# Reading an Interface One Mutation at a Time: A Minibinder on a BLUF Domain

Our starting point is an aspartate. It sits on a loop of the target with a second aspartate right beside it, so this corner of the surface carries concentrated negative charge. A few steps away the character changes: two phenylalanines and two leucines on neighbouring strands form a greasy patch, and a helix beside it offers small residues and arginines. A binder here has to satisfy all three neighbourhoods at once.

The target is a BLUF domain-containing protein from Comamonadaceae; BLUF domains are flavin-binding blue-light sensors. The binder is a 92-residue helical minibinder. Structures and binding changes alike are computed by models, not measured, so whether any of these designs really binds is unknown.

Target sequence: MSSPALECFFYHSVLADGQDAGCVSDIIRTARRFNAEHDITGVLVFDGEHFCQYLEGPAGPLGQLIGRLMMDPRHQGFMPLIHQPLQSPRRYAGWSMAFALLDDSAVLAPLLERDADTALGYLEEIQCKLDMA

Starting binder sequence: SRRRERRRWERRKPELRERYDELAEQFAEILRRAGGRLPMPKGVPDIFEDVEALFEAKEGADFEEVEQDADTKLRLLLMEARKLEREVDKLQ

In silico complex, binder last:
């Protein structure tokens, strides 16, 4: 029996007007539950205003999650950059969702301006700066 | 096992309580410096309340999730404290 097809997805967005840190906490808890149930791994990065998120997992559940992310009113400016077959081992194996919080938006700003071709490379470059939990 | 997770939670809880207490003191001092000119940020009291509830988690809880949720919430509180402090500094 072959393994299910795996994909990766990367996007950035902005916390919606009127939302606060409490909704971010709820997003993370709910995402960890869904991801663990569906063999999805990844990282969510938040700097107080901006999100970026890299996800990897089976195409079916990942597609469901992407649809929910697109419709979630708690963020805006949803900009998908990467959605493709996973062509290497998982980057975040063991992390149903790592959470990294940045005090300095200068770290995220170059990522928000990159195109799909360079976005993952930049994430790898800053990975050592991410205090993931 | 959930028993193993509970024992881990009980070892971690004192450190997390210390972080909670330090954050509460930090917010109080920042707001004192603001002299009533800035409110407690929206959502912050609810997050403190949620962490208090997590500290009271009982037998049968998913303690790995409890620990992760408590840590996440405390990190978000720290971000909010730093943001508030920067706003207070601008009042100088």
């Amino acid at each position: 029996m072959s393994s299910p097809a795996l994909e990766c997805f990367f996007y950035h967005s902005v916390l919606a007007d009127g939302q606060d840190a409490g909704c971010v906490s709820d997003i993370i808890r709910t995402a960890r539950r869904f991801n663990a149930e569906h063999d999805i791994t990844g990282v969510l990065v938040f700097d107080g205003e901006h999100f970026c998120q890299y996800l990897e997992g089976p195409a079916g559940p990942l597609g469901q999650l992407i649809g929910r992310l697109m419709m979630d009113p708690r963020h805006q400016g949803f900009m998908p950059l990467i959605h493709q077959p996973l062509q290497s081992p998982r980057r975040y194996a063991g992390w149903s969702m790592a959470f990294a919080l940045l005090d300095d938006s200068a770290v995220l700003a170059p990522l928000l301006e990159r195109d799909a071709d360079t976005a993952l490379g930049y994430l790898e470059e800053i990975q050592c700066k991410l205090d993931m939990a | 096992s959930r028993r193993r997770e509970r024992r881990r939670w009980e070892r971690r809880k004192p450190e997390l309580r210390e972080r909670y207490d330090e954050l509460a003191e930090q917010f109080a001092e920042i707001l004192r410096r603001a002299g009533g000119r800035l409110p407690m940020p929206k959502g912050v009291p609810d997050i403190f309340e949620d962490v208090e509830a997590l500290f009271e988690a009982k037998e049968g809880a998913d303690f790995e999730e409890v620990e992760q949720d408590a840590d996440t919430k405390l990190r978000l509180l720290l971000m909010e404290a730093r943001k508030l402090e920067r706003e207070v500094d601008k009042l100088q």

The acidic pair is the target's Asp103 and Asp104. The greasy patch is its Phe46, Phe99, Leu101 and Leu102, and the helix carries Ala21, Gly22, Ser25, Arg29 and Arg33.

In the starting model, the binder's third helix does most of the work. Its Leu76 and Met79 sit on the greasy patch, Arg82 forms a salt bridge with the target's Asp103, and Glu65 and Asp69 pair with the target's Arg33 and Arg29. Each variant below is compared with the incumbent, the best design so far.

## Lys42 to Leu with Leu76 to Phe

This variant carries two mutations. Binder Lys42, on a loop, hydrogen-bonds to the backbone of the target's Gly18. Binder Leu76, in the middle of helix 3, is buried against the target's Val24, Ser25, Phe46, Phe99 and Leu101. The first mutation removes a charge; the second swaps a branched side chain for a larger aromatic ring.

If both mutations are introduced, the predicted verdict for binding is impairment, and a large one. The incumbent stays as it was.

The model gives no reliable placement for either new side chain, so there are no new contacts to read. The bulk of Phe76 may be too much for a filled site, but the two mutations arrive together and the blame cannot be divided.

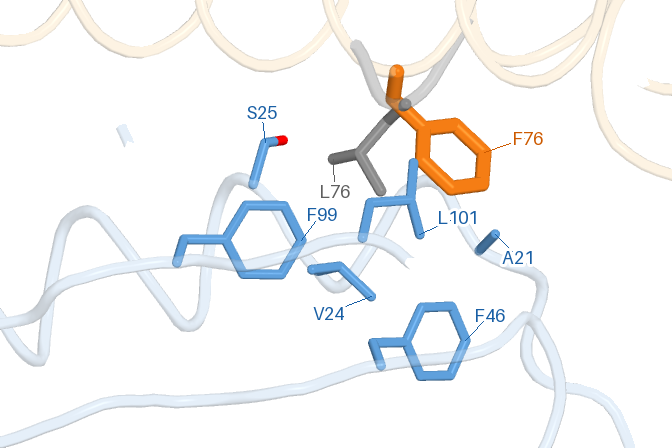
Leu76 to Phe on the binder, old side chain in gray and new one in orange, with the target's Ala21, Val24, Ser25, Phe46, Phe99 and Leu101 in blue. These views use one predicted model apiece and draw its polar contacts as dashes; only those that persist from model to model count as bonds in the text.

## Leu76 to Val

The same position now goes the other way in size. Leu76 still has its broad contact with the target's Val24, Ser25, Phe46, Phe99 and Leu101, and valine is a shorter hydrophobic residue.

Affinity of the binder for the target following Leu76 to Val, with the incumbent as reference, is predicted to increase. The variant becomes the new incumbent.

Val76 touches only the target's Ala21 and Leu101. Around it, binder Lys73 gains a salt bridge with the target's Asp26 and Arg75 reaches Phe99, while Arg82 loses its salt bridge with Asp103. A smaller side chain perhaps lets the helix settle differently, but the contact list alone does not explain the gain.

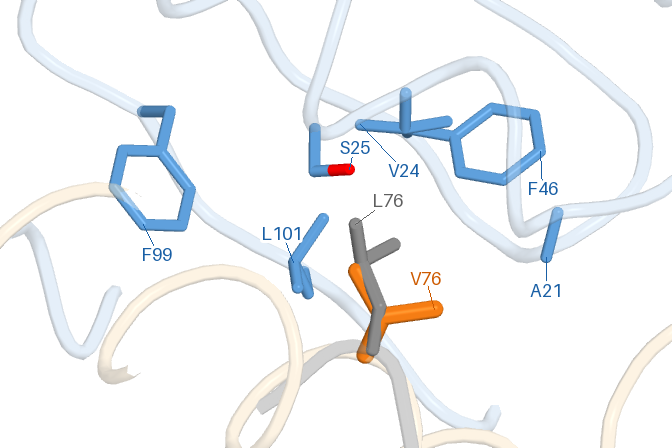
Leu76 to Val on the binder, shown with the target's Ala21, Val24, Ser25, Phe46, Phe99 and Leu101.

## Arg82 to Lys

Binder Arg82 lies further along helix 3, against the target's Asp103, though in the incumbent it no longer forms a salt bridge there. Lysine keeps the positive charge in a different shape.

Affinity after Arg82 to Lys is predicted to stand about level with that of the incumbent, which is therefore retained, with Arg82 in place.

Lys82 rests against the same Asp103, and the neighbouring binder Arg86 picks up a salt bridge with the target's Asp104. The likely reason for the small effect is that both residues offer a positive charge to an acidic site.

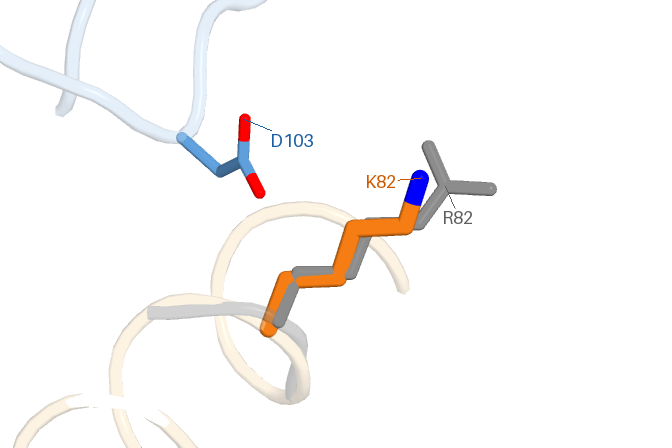
Arg82 to Lys on the binder, shown with the target's Asp103.

## Glu80 to Leu with Arg82 to Lys

The lysine returns, now with a partner. Binder Glu80, on helix 3, lies against the target's Ala21, where its negative charge has no listed partner. Arg82 again starts in contact with the target's Asp103.

The computed annotation for Glu80 to Leu plus Arg82 to Lys is affinity-enhancing. Both mutations are carried forward into a new incumbent.

Leu80 still touches Ala21, and Lys82 now forms a salt bridge with Asp103. Elsewhere, binder Lys42 loses its hydrogen bond to Gly18, and Lys73 loses its salt bridge with Asp26. Because the lysine alone made little difference in this same background, the gain probably depends on Leu80, a hydrophobic residue that suits an alanine better than a charged one does.

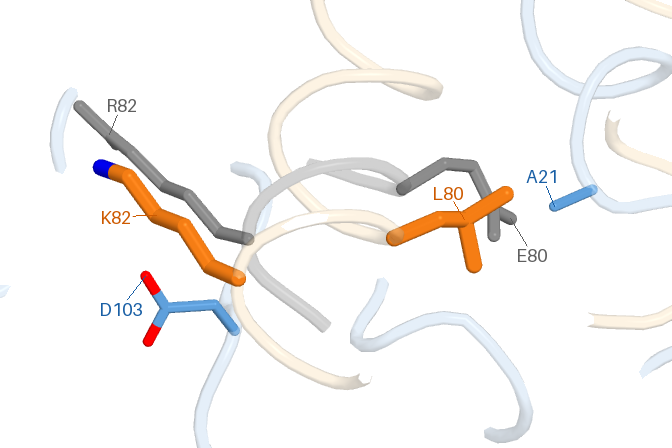
Arg82 to Lys and Glu80 to Leu on the binder, shown with the target's Ala21 and Asp103.

## Glu52 to Arg

Binder Glu52 is on helix 2 and has no lasting contact with the target. The mutation reverses its charge from negative to positive.

Probably, Glu52 to Arg leaves the binder holding the target more tightly, according to the model. It is carried forward, and the incumbent changes again.

Arg52 makes no lasting contact either. The differences appear at a distance: binder Lys42 now sits against the target's Asp20, and Arg75 against Phe99 and Ala133, while Lys82 gives up its salt bridge with Asp103. Nothing at position 52 itself accounts for the improvement, so its cause stays open.

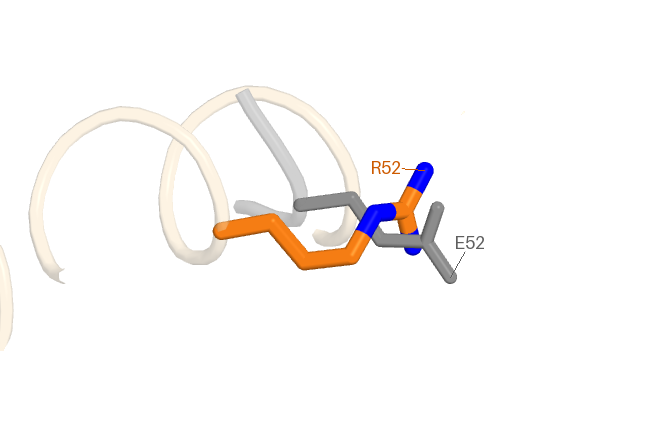
Glu52 to Arg on the binder, with no target residue close enough to be drawn.

## Leu31 to Met with Lys42 to Arg

Binder Leu31, on helix 1, is away from the target. Binder Lys42 sits on its loop against the target's Asp20. Both mutations are conservative: one hydrophobic residue for another, and one positive charge for another.

If Leu31 to Met and Lys42 to Arg are introduced, the predicted verdict for binding is essentially no change. The incumbent stays.

Met31 remains clear of the target, while Arg42 hydrogen-bonds to the backbone of Gln19. Lys82 regains its salt bridge with Asp103, but Arg75 loses Phe99 and Ala133. Preserved charge at position 42 is a plausible reason for the flat result.

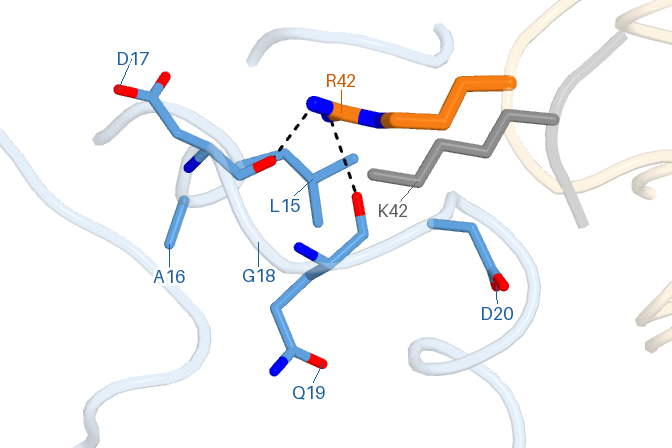
Lys42 to Arg on the binder, shown with the target's Leu15, Ala16, Asp17, Gly18, Gln19 and Asp20.

## Arg86 to Glu

Binder Arg86, near the end of helix 3, is deeply engaged with the acidic pair. It forms salt bridges with the target's Asp103 and Asp104, hydrogen-bonds to the backbone of Asp103, and lies against both residues. Glutamate reverses its charge.

Affinity of the binder for the target following Arg86 to Glu, with the incumbent as reference, is predicted to decrease sharply. The incumbent keeps its arginine.

Glu86 has only a marginal contact with Asp103. Lys82 does form a salt bridge with that aspartate, but this does not rescue the variant. The likely reason is simple electrostatics: a negative side chain now faces two negative ones.

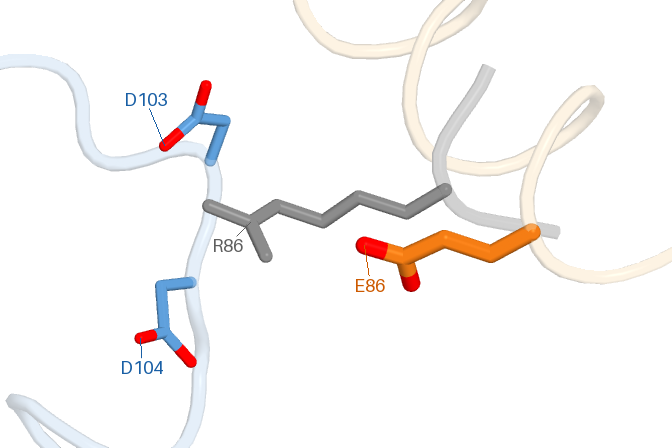
Arg86 to Glu on the binder, shown with the target's Asp103 and Asp104.

## Lys42 to Arg with Phe48 to Met

Lys42 to Arg appears again with a different companion. Lys42 still sits against the target's Asp20, and binder Phe48, on helix 2, has no lasting contact with the target.

Affinity after Lys42 to Arg and Phe48 to Met is predicted to stand roughly level with that of the incumbent, so neither mutation is kept.

Arg42 again hydrogen-bonds to the backbone of Gln19, and Met48 stays away from the target. Binder Lys83 gains a hydrogen bond to the target's Ser105, while Arg75 loses Phe99. As before, similar charge at position 42 probably explains the tolerance.

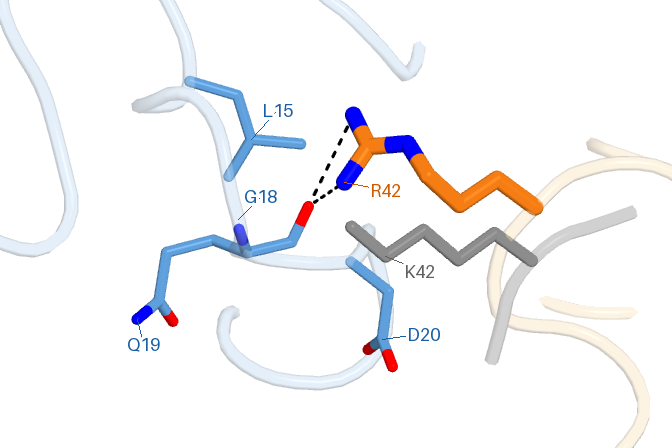
Lys42 to Arg on the binder, shown with the target's Leu15, Gly18, Gln19 and Asp20.

## Glu65 to Asn with Lys82 to Arg

Binder Glu65 is near the start of helix 3, lying against the target's Arg29 and forming a salt bridge with Arg33. Asparagine is similar in polarity but uncharged. At the other end of the contact, Lys82 touches Asp103, and the second mutation restores the arginine of the starting design.

The predicted annotation for Glu65 to Asn plus Lys82 to Arg is affinity-enhancing. Both are carried forward, giving a new incumbent.

Asn65 keeps its contact with Arg29 but loses the salt bridge with Arg33. Arg82 gains one with Asp103, and binder Ile47 now lies on the target's Asp20 and Ala21. The regained charge pairing at Asp103 may help, but this variant alone cannot say which mutation matters.

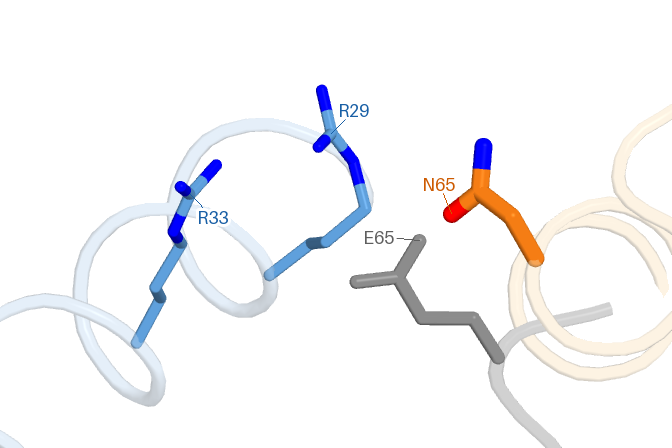
Glu65 to Asn on the binder, shown with the target's Arg29 and Arg33.

## Asp69 to Glu

Binder Asp69, one turn along helix 3 from Asn65, hydrogen-bonds to the target's Ser25. Glutamate has the same charge on a longer side chain.

Probably, Asp69 to Glu leaves the binder holding the target much less tightly, in the model's estimate. The aspartate remains in the incumbent.

Glu69 forms a salt bridge with the target's Arg29 but loses the hydrogen bond to Ser25 and comes close to Asp26, another negative charge. Ile47 also loses Ala21. The extra length likely carries the charge into a less favourable place, and the new salt bridge does not compensate.

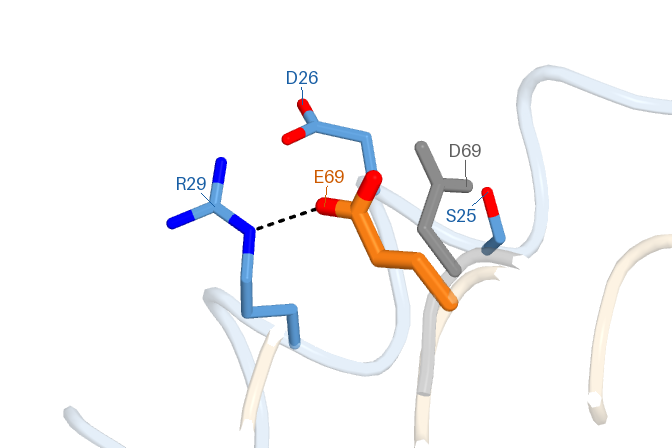
Asp69 to Glu on the binder, shown with the target's Ser25, Asp26 and Arg29.

## Lys42 to Arg with Asn65 to Glu

Here Lys42 has only a slight contact with the target's Gly18, and Asn65 lies against Arg29. The second mutation puts the original glutamate back.

If Lys42 to Arg and Asn65 to Glu are introduced, the predicted verdict for binding is a large impairment. The incumbent stands.

Arg42 hydrogen-bonds to the backbone of Gln19, and Glu65 recovers its salt bridge with Arg33. Binder Asp69 adds a salt bridge with Arg29, while Lys73 loses its contact with Gly22. The list gains polar contacts even as predicted affinity falls, so it does not explain the result, and the pair leaves the responsibility shared.

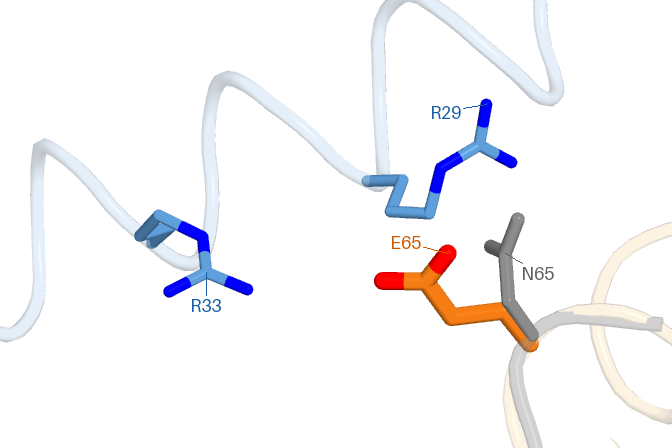
Asn65 to Glu on the binder, shown with the target's Arg29 and Arg33.

## Arg75 to Gln with Met79 to Gln

Binder Arg75 lightly approaches the target's Phe99, Leu101, Asp131 and Ala133. Binder Met79 is far more embedded, against Phe46, Asp47, Gly48, Leu101 and Asp103. Both become glutamine, which is polar and uncharged.

Affinity of the binder for the target following Arg75 to Gln and Met79 to Gln, with the incumbent as reference, is predicted to decrease by a wide margin. Neither mutation is kept.

No trustworthy pose emerges for the new side chains. Placing a polar residue where methionine met a largely greasy surface is a likely contributor, though the loss of Arg75's charge cannot be ruled out.

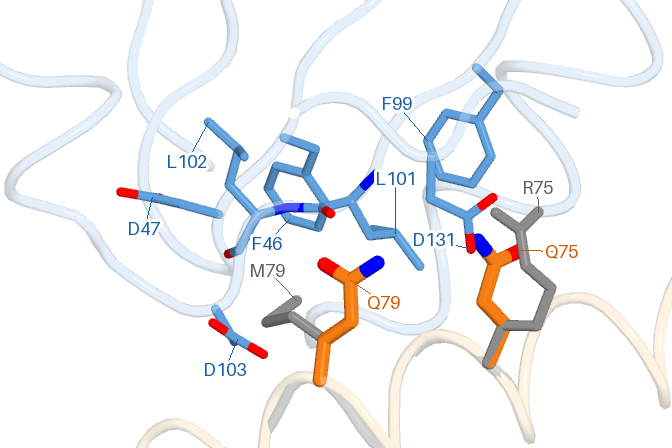
Met79 to Gln and Arg75 to Gln, laid onto the earlier design's pose, with the target's Phe46, Asp47, Phe99, Leu101, Leu102, Asp103 and Asp131.

## Asn65 to Glu

Now the reversal at position 65 is tried by itself. Asn65 lies against the target's Arg29, and glutamate would restore a negative charge.

Affinity after Asn65 to Glu is predicted to stand below that of the incumbent, which keeps its asparagine.

Glu65 again pairs with Arg33, and Asp69 with Arg29, yet Ile47 loses both Asp20 and Ala21. With no second mutation to confuse matters, the model favors asparagine here. The lost hydrophobic contact may be part of the cost; a gained salt bridge is evidently not enough.

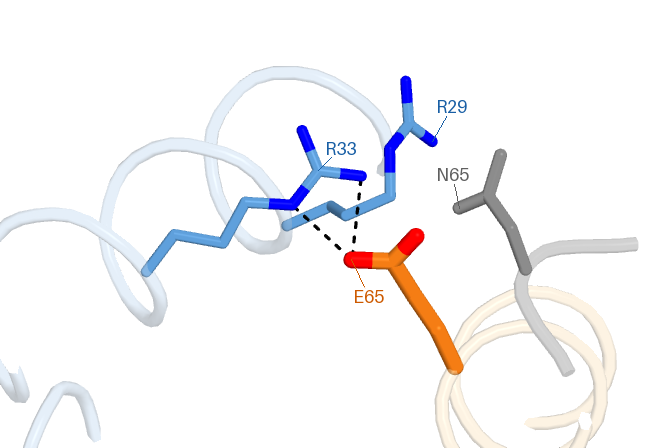
Asn65 to Glu as a single mutation on the binder, shown with the target's Arg29 and Arg33.

## Lys42 to Arg with Leu54 to Gln

Lys42 has its slight contact with the target's Gly18. Binder Leu54, on helix 2, has no lasting contact, and glutamine makes it polar.

The predicted annotation for Lys42 to Arg plus Leu54 to Gln is affinity-neutral, or close to it. The incumbent is unchanged.

Neither new side chain holds a lasting contact with the target. Little is lost at the interface, which fits the flat result.

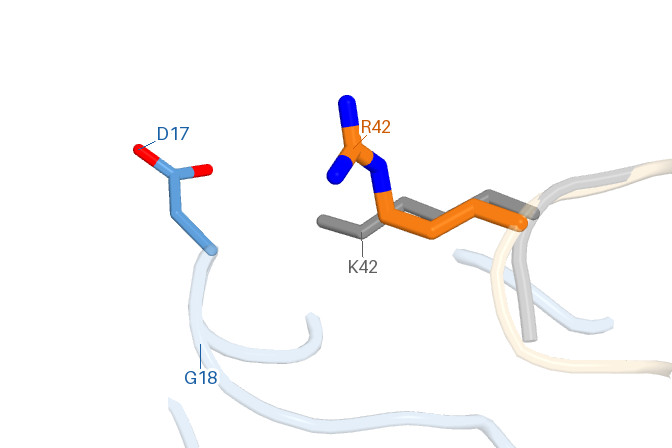
Lys42 to Arg on the binder, shown with the target's Asp17 and Gly18.

## Leu54 to Gln with Asn65 to Glu

The glutamine at position 54 now joins the glutamate at 65. Leu54 is still clear of the target, and Asn65 still lies against Arg29.

Probably, Leu54 to Gln and Asn65 to Glu together leave the binder holding the target less tightly, the model suggests. The incumbent remains.

Gln54 makes no lasting contact, and Glu65 regains its salt bridge with Arg33, while Lys73 loses Gly22. The decline matches that of Asn65 to Glu alone, so position 65 is the likelier source.

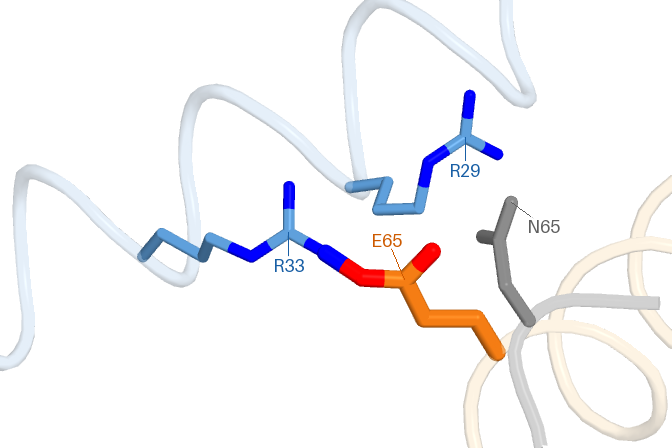
Asn65 to Glu on the binder, here made alongside Leu54 to Gln, with the target's Arg29 and Arg33.

## Gly43 to Lys

Binder Gly43, on the loop beside Lys42, just approaches the target's Asp20. Lysine adds a long, positively charged side chain near that aspartate.

If Gly43 to Lys is introduced, the predicted verdict for binding is impairment, again large. The incumbent keeps its glycine.

Lys43 lies against the target's Gly18 and Asp20, and Asp69 gains a salt bridge with Arg29, but Lys73 loses its contact with Ser25. Opposite charges alone would suggest a benefit. The added bulk may disturb a tight loop, though the contacts do not settle it.

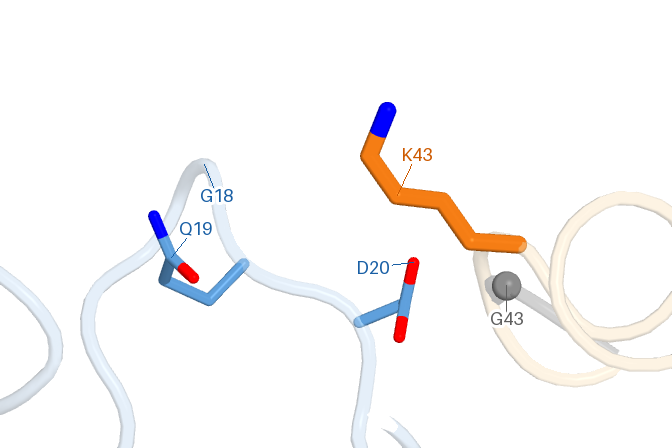
Gly43 to Lys on the binder, shown with the target's Gly18, Gln19 and Asp20.

## The best design

The overall best is the variant that introduced Glu65 to Asn with Lys82 to Arg. Relative to the start it carries Glu52 to Arg, Glu65 to Asn, Leu76 to Val and Glu80 to Leu; position 82 is back to arginine. Its predicted affinity is far above that of the starting design, and its interface is modelled with confidence.

Final binder sequence: SRRRERRRWERRKPELRERYDELAEQFAEILRRAGGRLPMPKGVPDIFEDVRALFEAKEGADFENVEQDADTKLRVLLMLARKLEREVDKLQ

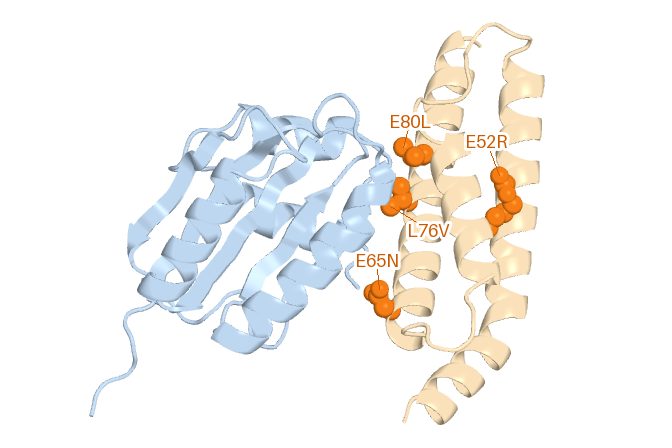
The whole final complex, target in pale blue and binder in pale orange, with the side chains that differ from the start as orange spheres.

## What this target wants from a binder

The predictions favor a third helix that matches each neighbourhood in turn. At the acidic end, position 86 needs a positive side chain facing the target's Asp103 and Asp104; glutamate there is strongly disfavored. Position 82 also suits a positive residue, with lysine and arginine nearly equivalent when exchanged alone.

Over the greasy patch and Ala21, position 76 favors compact valine over leucine, and phenylalanine fares badly in the one pair that includes it. Leucine at position 80 looks better than glutamate. Methionine at 79 is probably worth keeping, although its replacement was tried only together with that of Arg75.

Near the target's Ser25 and Arg29, position 69 favors aspartate over the longer glutamate, and position 65 favors asparagine over glutamate despite the salt bridge that glutamate forms. On the loop, position 43 is best left as glycine, while position 42 accepts lysine or arginine. Arginine at 52 helps in the predictions without touching the target, for reasons unknown.

The things to avoid are negative charge facing the acidic pair, extra bulk at tight positions, and the habit of counting salt bridges: several variants here gain one and are still predicted to bind less well.